A tyrosine on a helix of the target, an Hpt domain-containing protein from Pedobacter, marked one end of the site, with two aspartates nearby and a hydrophobic patch stretching toward a histidine. The binder was a 122-residue nanobody, numbered here sequentially rather than by an antibody scheme. All structures and outcomes were computed predictions, not measurements.

Target sequence: MRNTFQFSYINLDYVEEVSNGDLAYEKDIIELFISIIPQNVSSLLKQFELGSYQNVKRILHHMQSSTGIMGLNDKLGKYMDAIVEEDLENKVVKKNMQEISEVCLNAVEEAKNYLHTLE

Starting nanobody: QVQLQESGGGSVQPGGSLTLSCAASGYTFSYYSMGWFRQAPGKENEGVAAIEAVRGRTTYADSVKGRFTISRDNAKDTVYLRMNSLKPEDTAIYYCASWAFLGGFDSEPDYWGQGTQVTVSS

Here is the predicted structure of the unmutated complex.
Amino acid sequence: MRNTFQFSYINLDYVEEVSNGDLAYEKDIIELFISIIPQNVSSLLKQFELGSYQNVKRILHHMQSSTGIMGLNDKLGKYMDAIVEEDLENKVVKKNMQEISEVCLNAVEEAKNYLHTLE
Amino acid sequence: QVQLQESGGGSVQPGGSLTLSCAASGYTFSYYSMGWFRQAPGKENEGVAAIEAVRGRTTYADSVKGRFTISRDNAKDTVYLRMNSLKPEDTAIYYCASWAFLGGFDSEPDYWGQGTQVTVSS
């Protein structure tokens, strides 16, 4: 069933490709995204506050699988790539962290709203 | 801290069987796809088998299809590789690997085990 939901953050093209018409599998992928990303964002922000930039990079690396599959790389790639580069000023890293958090949490809310339209 | 610990490696004759285990700790196991890679002497690391976090879908390298079976037990935080009809070309160090979300042989795993040696010789 084609859905007319208007996405601002997520792009489901890859999810639809890998699910190959299996709507239950598609829903399960989206549900896993909703479960993982808020935990990753919370951990990311905490490690940044602690000054643990190695852990920040580790968490960003882990997020790339799910954010990429959900089509977020166009919005997130520049912020994530900038943080991976060492020597950025703390102000610039903080701004990029805020952008990552905003995009990810809005995408999670969008994913939740999309799933409700399928009920 | 995440740890992946392999066990079950060893030596067998051609045609024999082994089952490898990988116990995971330090994360929510059910959120992660799991897999096995291997590296023979002088060769590049190659994907052997993977099992997704979502619905347990499996993928196998063509060279092991029909002979190897990957499975997972989320209650024990463990992934298994049952290897039957072993051939000398299966000789390698076998590594457990883990990906957040959906994994695949083309994706860099987030975590690696230390490896366990499998030797198939007459």

The nanobody's CDR2 gathered around that tyrosine, target Tyr25, while CDR1 met target Leu32 and Ile36, and CDR3 covered the hydrophobic patch and target His62. Each round mutated the parent sequence, the best design so far, and only improvements were carried forward.

Round 1 put glutamate in place of CDR3 Asp110, which rested against target His62. Following this mutation, the target was predicted to be bound about as well as by the parent sequence. The longer acid added a hydrogen bond to His62, but exposed hydrogen bonds compete with water and may yield little.

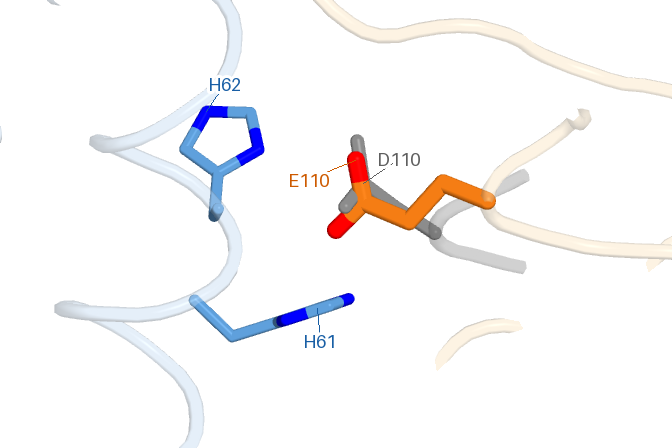
Glutamate (orange) in place of Asp110 (gray), with target His61 and His62 (blue). Throughout, dashed lines are the polar contacts of just the one model drawn; the description keeps to bonds found in a majority of the models.

Round 2 combined lysine in place of Ala100, whose backbone hydrogen-bonded to target Ser65, with tyrosine in place of Phe101, which sat among target Ile29, Leu32, Phe33, Ile36, Ser66 and Ile69. Predicted affinity decreased relative to the parent sequence, and the variant could not be placed reliably. A charge or a hydroxyl may have been costly in these largely nonpolar surroundings, though neither was tested alone.

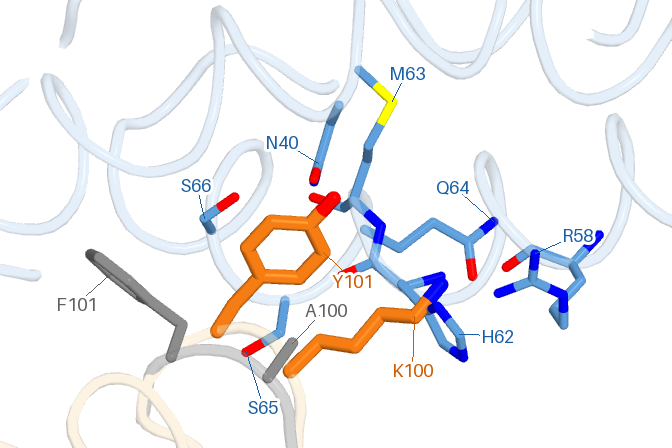
Lys100 and Tyr101, laid onto the parent's pose near target Asn40, His62, Ser65 and Ser66.

Round 3 tried leucine in place of Phe101, in the same hydrophobic patch. This variant was modelled as about equally effective. Leucine kept all the ring's partners except target Ile29, while the hydrogen bond to target Ser65 passed from binder Ala100 to Asp110. A sizeable nonpolar side chain apparently sufficed, but Phe101 stayed.

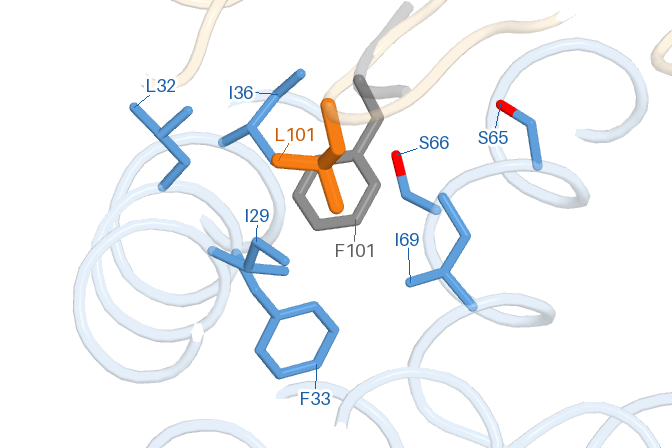
Leucine in place of Phe101, among target Ile29, Leu32, Phe33, Ile36 and Ile69.

Round 4 introduced leucine in place of Ala100, which had offered only its backbone bond to target Ser65. The target was predicted to be bound better than by the parent sequence. Leu100 preserved that bond and reached target Ile36 and His62, probably covering surface that a methyl group left open. It was carried forward.

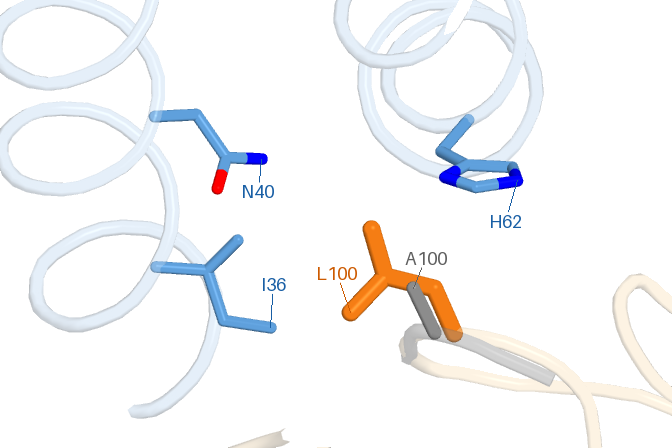
Leucine in place of Ala100, with target Ile36, Asn40 and His62.

Round 5 put phenylalanine in place of CDR1 Tyr31, which by then lay against target Leu32, Ser35, Ile36 and Gln39 and hydrogen-bonded to Gln39. Computed affinity increased. The ring kept the same neighbours, and binder Thr28 now bonded to Gln39, suggesting that the hydroxyl was dispensable and a less polar ring suited this surface. Phe31 joined the parent sequence.

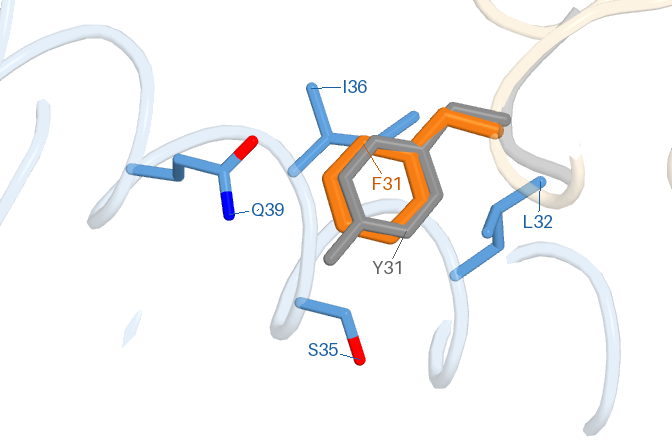
Phenylalanine in place of Tyr31, with target Leu32, Ser35, Ile36 and Gln39.

Round 6 paired phenylalanine in place of Gly103 with alanine in place of Phe105, two CDR3 positions without consistent target contact. The variant was a weaker predicted binder than the parent sequence. Phe103 only grazed target Tyr14, and Ala105 found no lasting partner, so the cost may have lain in the loop's own shape.

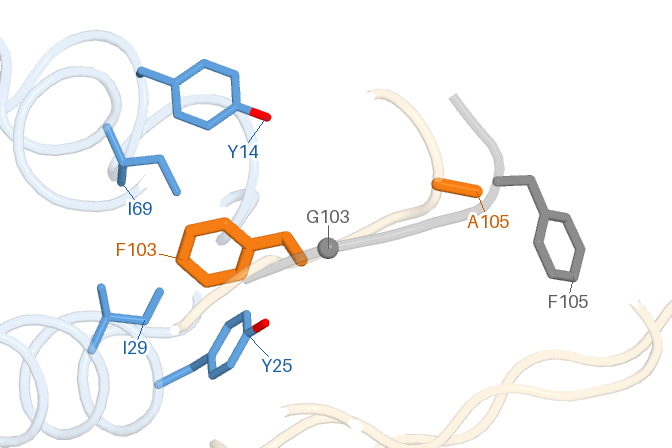
Phe103 and Ala105 in the binder, with target Tyr14, Tyr25, Ile29 and Ile69.

Round 7 tried leucine in place of Phe31, the ring spanning target Leu32, Ser35, Ile36 and Gln39. The target was expected to be bound far worse, and no dependable arrangement of the complex emerged. Leucine retained the hydrophobic character but presumably lacked the broad, flat face needed along this helix.

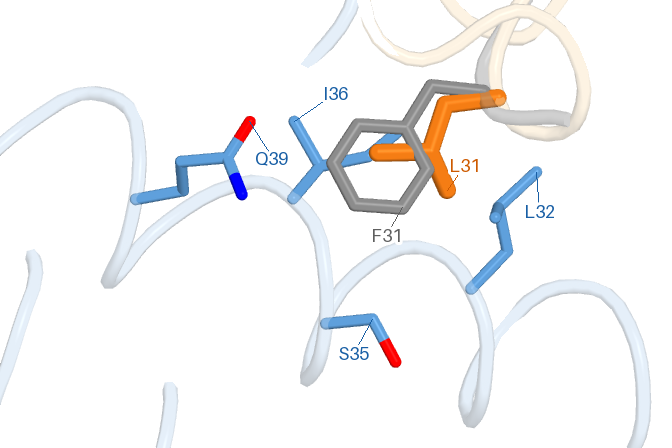
Leucine in place of Phe31, laid onto the parent's pose beside target Leu32, Ser35, Ile36 and Gln39.

Round 8 isolated phenylalanine in place of Gly103, which had no regular partner on the target. Predicted affinity fell sharply. The new ring made no stable contact, and binder Thr28 lost its bond to target Gln39. The contacts hardly explained so large a loss; the loop may have needed glycine's backbone freedom.

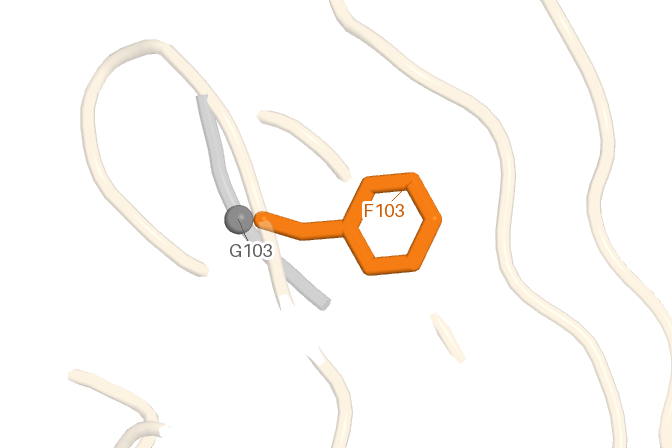
Phenylalanine in place of Gly103, with no target residue near enough to draw.

Round 9 put glutamine in place of Asp110, beside target His62. The variant was computed to bind about as well as the parent sequence. Gln110 still touched His62 and hydrogen-bonded to its backbone, while binder Leu100 lost its contacts with target His62 and Ser65. Gain and loss may have cancelled, and the negative charge seemed unnecessary.

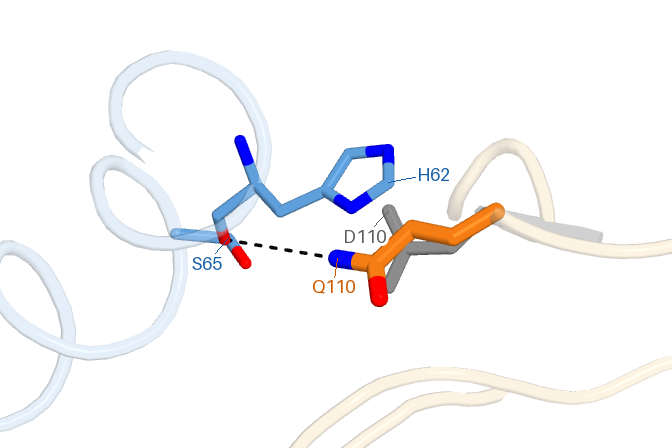
Glutamine in place of Asp110, with target His62 and Ser65.

Round 10 introduced valine in place of Phe31, which lay along the target helix from Leu32 to Gln39. The target was predicted to be bound far worse, with no trustworthy placement of the nanobody. Short, branched valine probably could not cover the ring's footprint, in agreement with the leucine result.

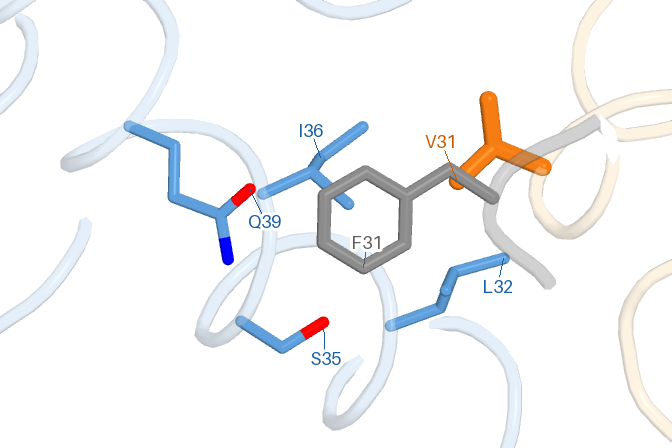
Valine in place of Phe31, with target Leu32, Ser35, Ile36 and Gln39.

Round 11 tried histidine in place of CDR2 Arg57, which leaned on target Tyr25. Modelled affinity decreased. Histidine also touched Tyr25, so the contacts did not explain the difference. Arginine's reach and charge may have mattered near target Asp22, with which it had formed a salt bridge in the starting design.

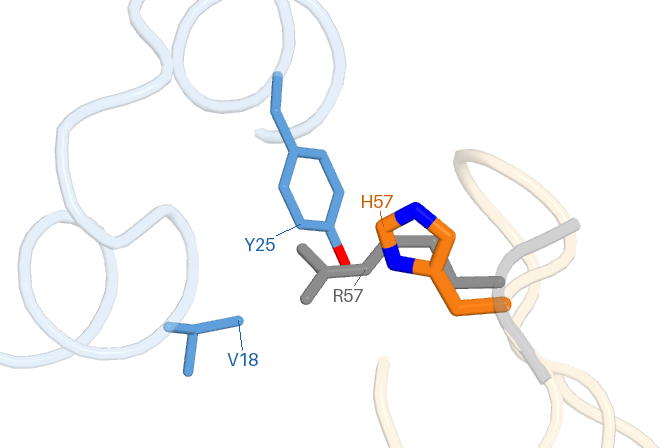
Histidine in place of Arg57, with target Val18 and Tyr25.

Round 12 put tyrosine in place of Val54, which nestled among target Tyr25, Asp28, Ile29 and Leu32. This variant was a far weaker predicted binder, and its position on the target was uncertain. A niche that fitted valine likely had no room for a phenol ring.

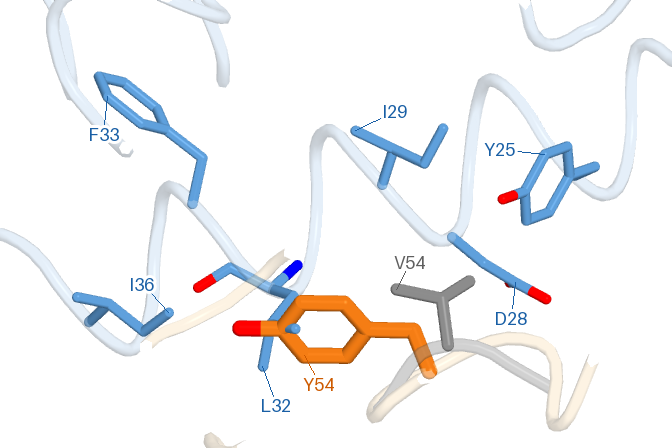
Tyrosine in place of Val54, laid onto the parent's pose among target Tyr25, Asp28, Ile29 and Leu32.

Round 13 introduced methionine in place of Leu102, which touched target Ile29 and Ile69. The target was expected to be bound far worse, and the complex could not be modelled with confidence. Both side chains are nonpolar, so shape probably mattered, with branched leucine fitting the two isoleucines better than a longer, more flexible chain.

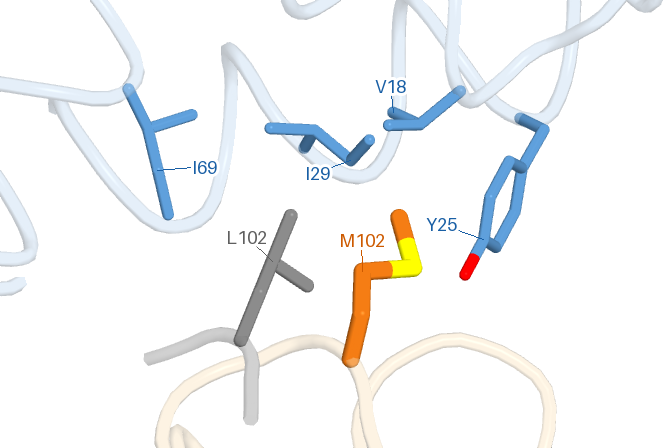
Methionine in place of Leu102, with target Val18, Tyr25, Ile29 and Ile69.

Round 14 tried tyrosine in place of Arg55, which formed salt bridges with target Asp22 and Asp28 and lay against Ala24 and Tyr25. Computed affinity dropped steeply, leaving no reliable binding geometry. A rigid aromatic ring was presumably a poor substitute for a flexible hydrogen-bond donor at this acidic edge.

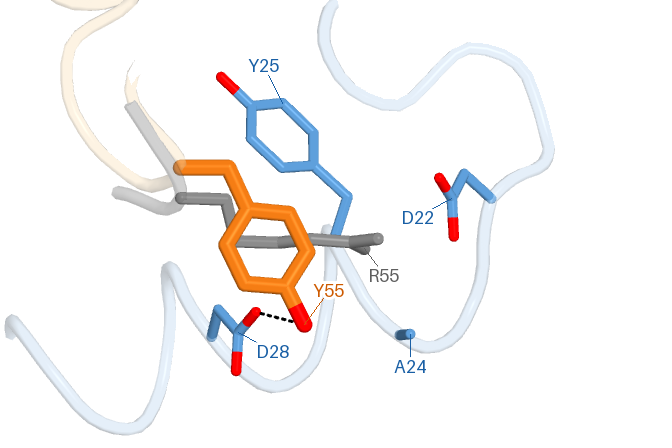
Tyrosine in place of Arg55, with target Asp22, Ala24, Tyr25 and Asp28.

Round 15 combined tryptophan in place of Arg55, the partner of those target aspartates, with leucine in place of Asp110, next to target His62. The variant was modelled as a much weaker binder and had no settled placement. Another bulky ring at position 55 was a plausible cause, although the leucine could have contributed.

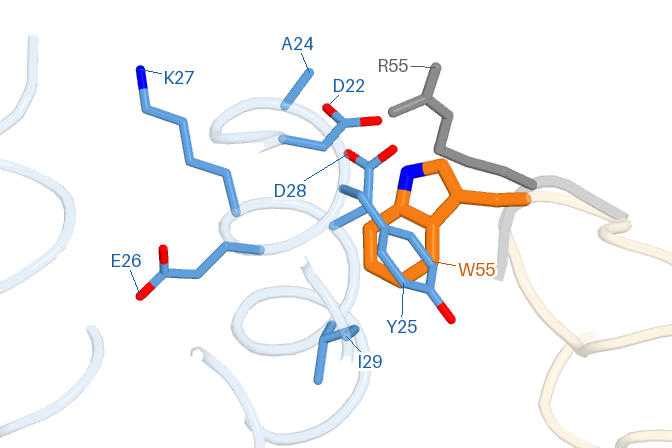
Tryptophan in place of Arg55, laid onto the parent's pose near target Asp22, Ala24, Tyr25 and Asp28.

Round 16 paired glutamine in place of Glu52, which hydrogen-bonded to target Tyr25, with isoleucine in place of Val54, among target Tyr25, Asp28, Ile29 and Leu32. The target was predicted to be bound far worse, and the new contacts could not be established. The amide may have weakened the bond to the tyrosine, or the extra carbon may have crowded the niche; the two were not separated.

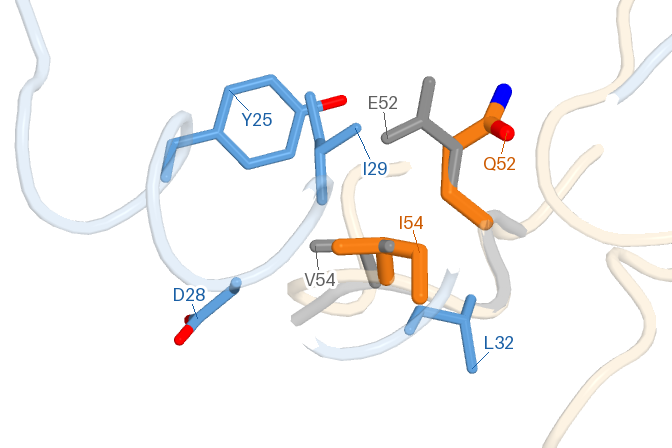
Gln52 and Ile54, laid onto the parent's pose with target Tyr25, Asp28, Ile29 and Leu32.

Round 17 put tryptophan in place of Arg55, at the target's aspartates, and glycine in place of Phe101, whose contacts in the hydrophobic patch then included target Met70. Predicted affinity decreased greatly, with no credible model of the complex. Losing the salt bridges and vacating the patch could each have been damaging.

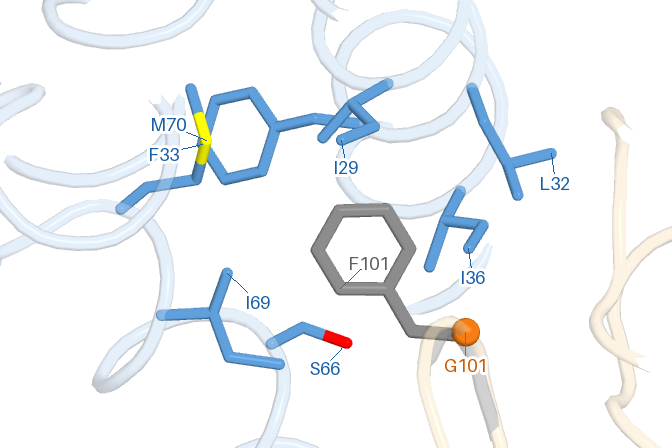
Glycine in place of Phe101, laid onto the parent's pose among target Ile29, Leu32, Phe33, Ile36, Ile69 and Met70.

Round 18 combined glutamine in place of Arg55, which bridged target Asp22 and Asp28, with serine in place of Gly56, which had no consistent target contact. The variant was a stronger predicted binder than the parent sequence. Gln55 stayed against target Tyr25 and hydrogen-bonded to Asp28, while Ser56 found no regular partner. Glutamine may have satisfied the aspartate at a lower cost in shed water, or serine may have steadied the loop. Neither could be credited alone, and both were kept.

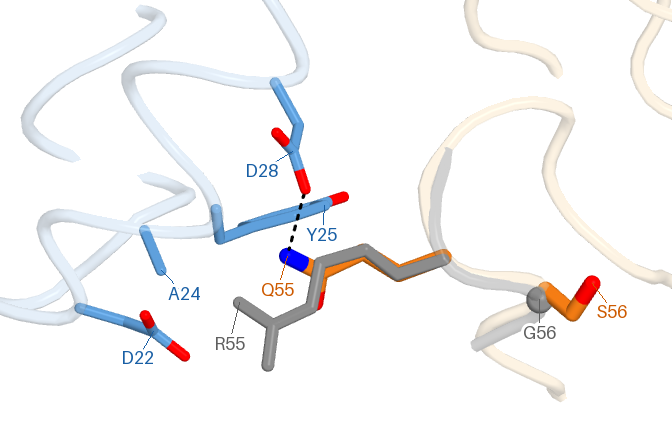
Gln55 and Ser56 in the binder, with target Asp22, Ala24, Tyr25 and Asp28.

That variant was the best overall. Carrying Phe31, Gln55, Ser56 and Leu100, it was predicted to bind far better than the starting nanobody, through a confidently modelled interface.

Final nanobody: QVQLQESGGGSVQPGGSLTLSCAASGYTFSFYSMGWFRQAPGKENEGVAAIEAVQSRTTYADSVKGRFTISRDNAKDTVYLRMNSLKPEDTAIYYCASWLFLGGFDSEPDYWGQGTQVTVSS

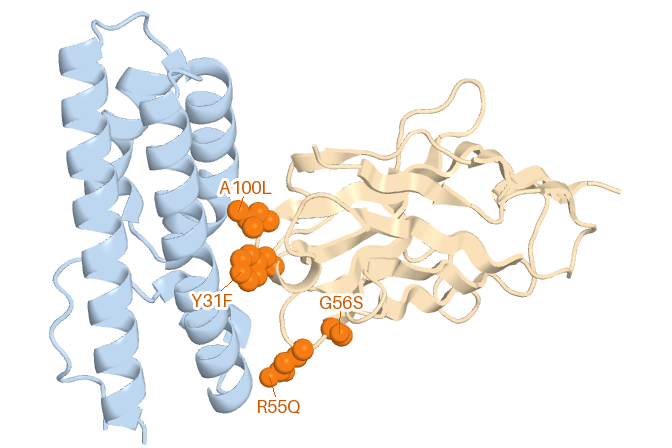
The whole final complex, with the target pale blue, the binder pale orange and side chains differing from the start as orange spheres.

The predictions favored nonpolar side chains of particular shapes over the target's hydrophobic patch. Binder position 31 did best with phenylalanine along target Leu32 to Gln39, position 100 with leucine reaching target Ile36 and His62, and position 102 with leucine against target Ile29 and Ile69. Position 101, at the centre, accepted phenylalanine or leucine. Around target Tyr25 and its aspartates, the favored binder residues were Glu52 as a hydrogen-bond partner, a compact Val54, Arg57, and a flexible polar donor at 55, best as glutamine alongside Ser56. Binder position 110 took aspartate, glutamate or glutamine about equally.

The predictions disfavored leucine or valine at binder position 31, aromatic rings at 54 and 55, histidine at 57, methionine at 102 and phenylalanine in place of Gly103. Lys100 with Tyr101, Gln52 with Ile54, and Trp55 with Leu110 or Gly101 also lowered predicted binding, but were tested only as pairs.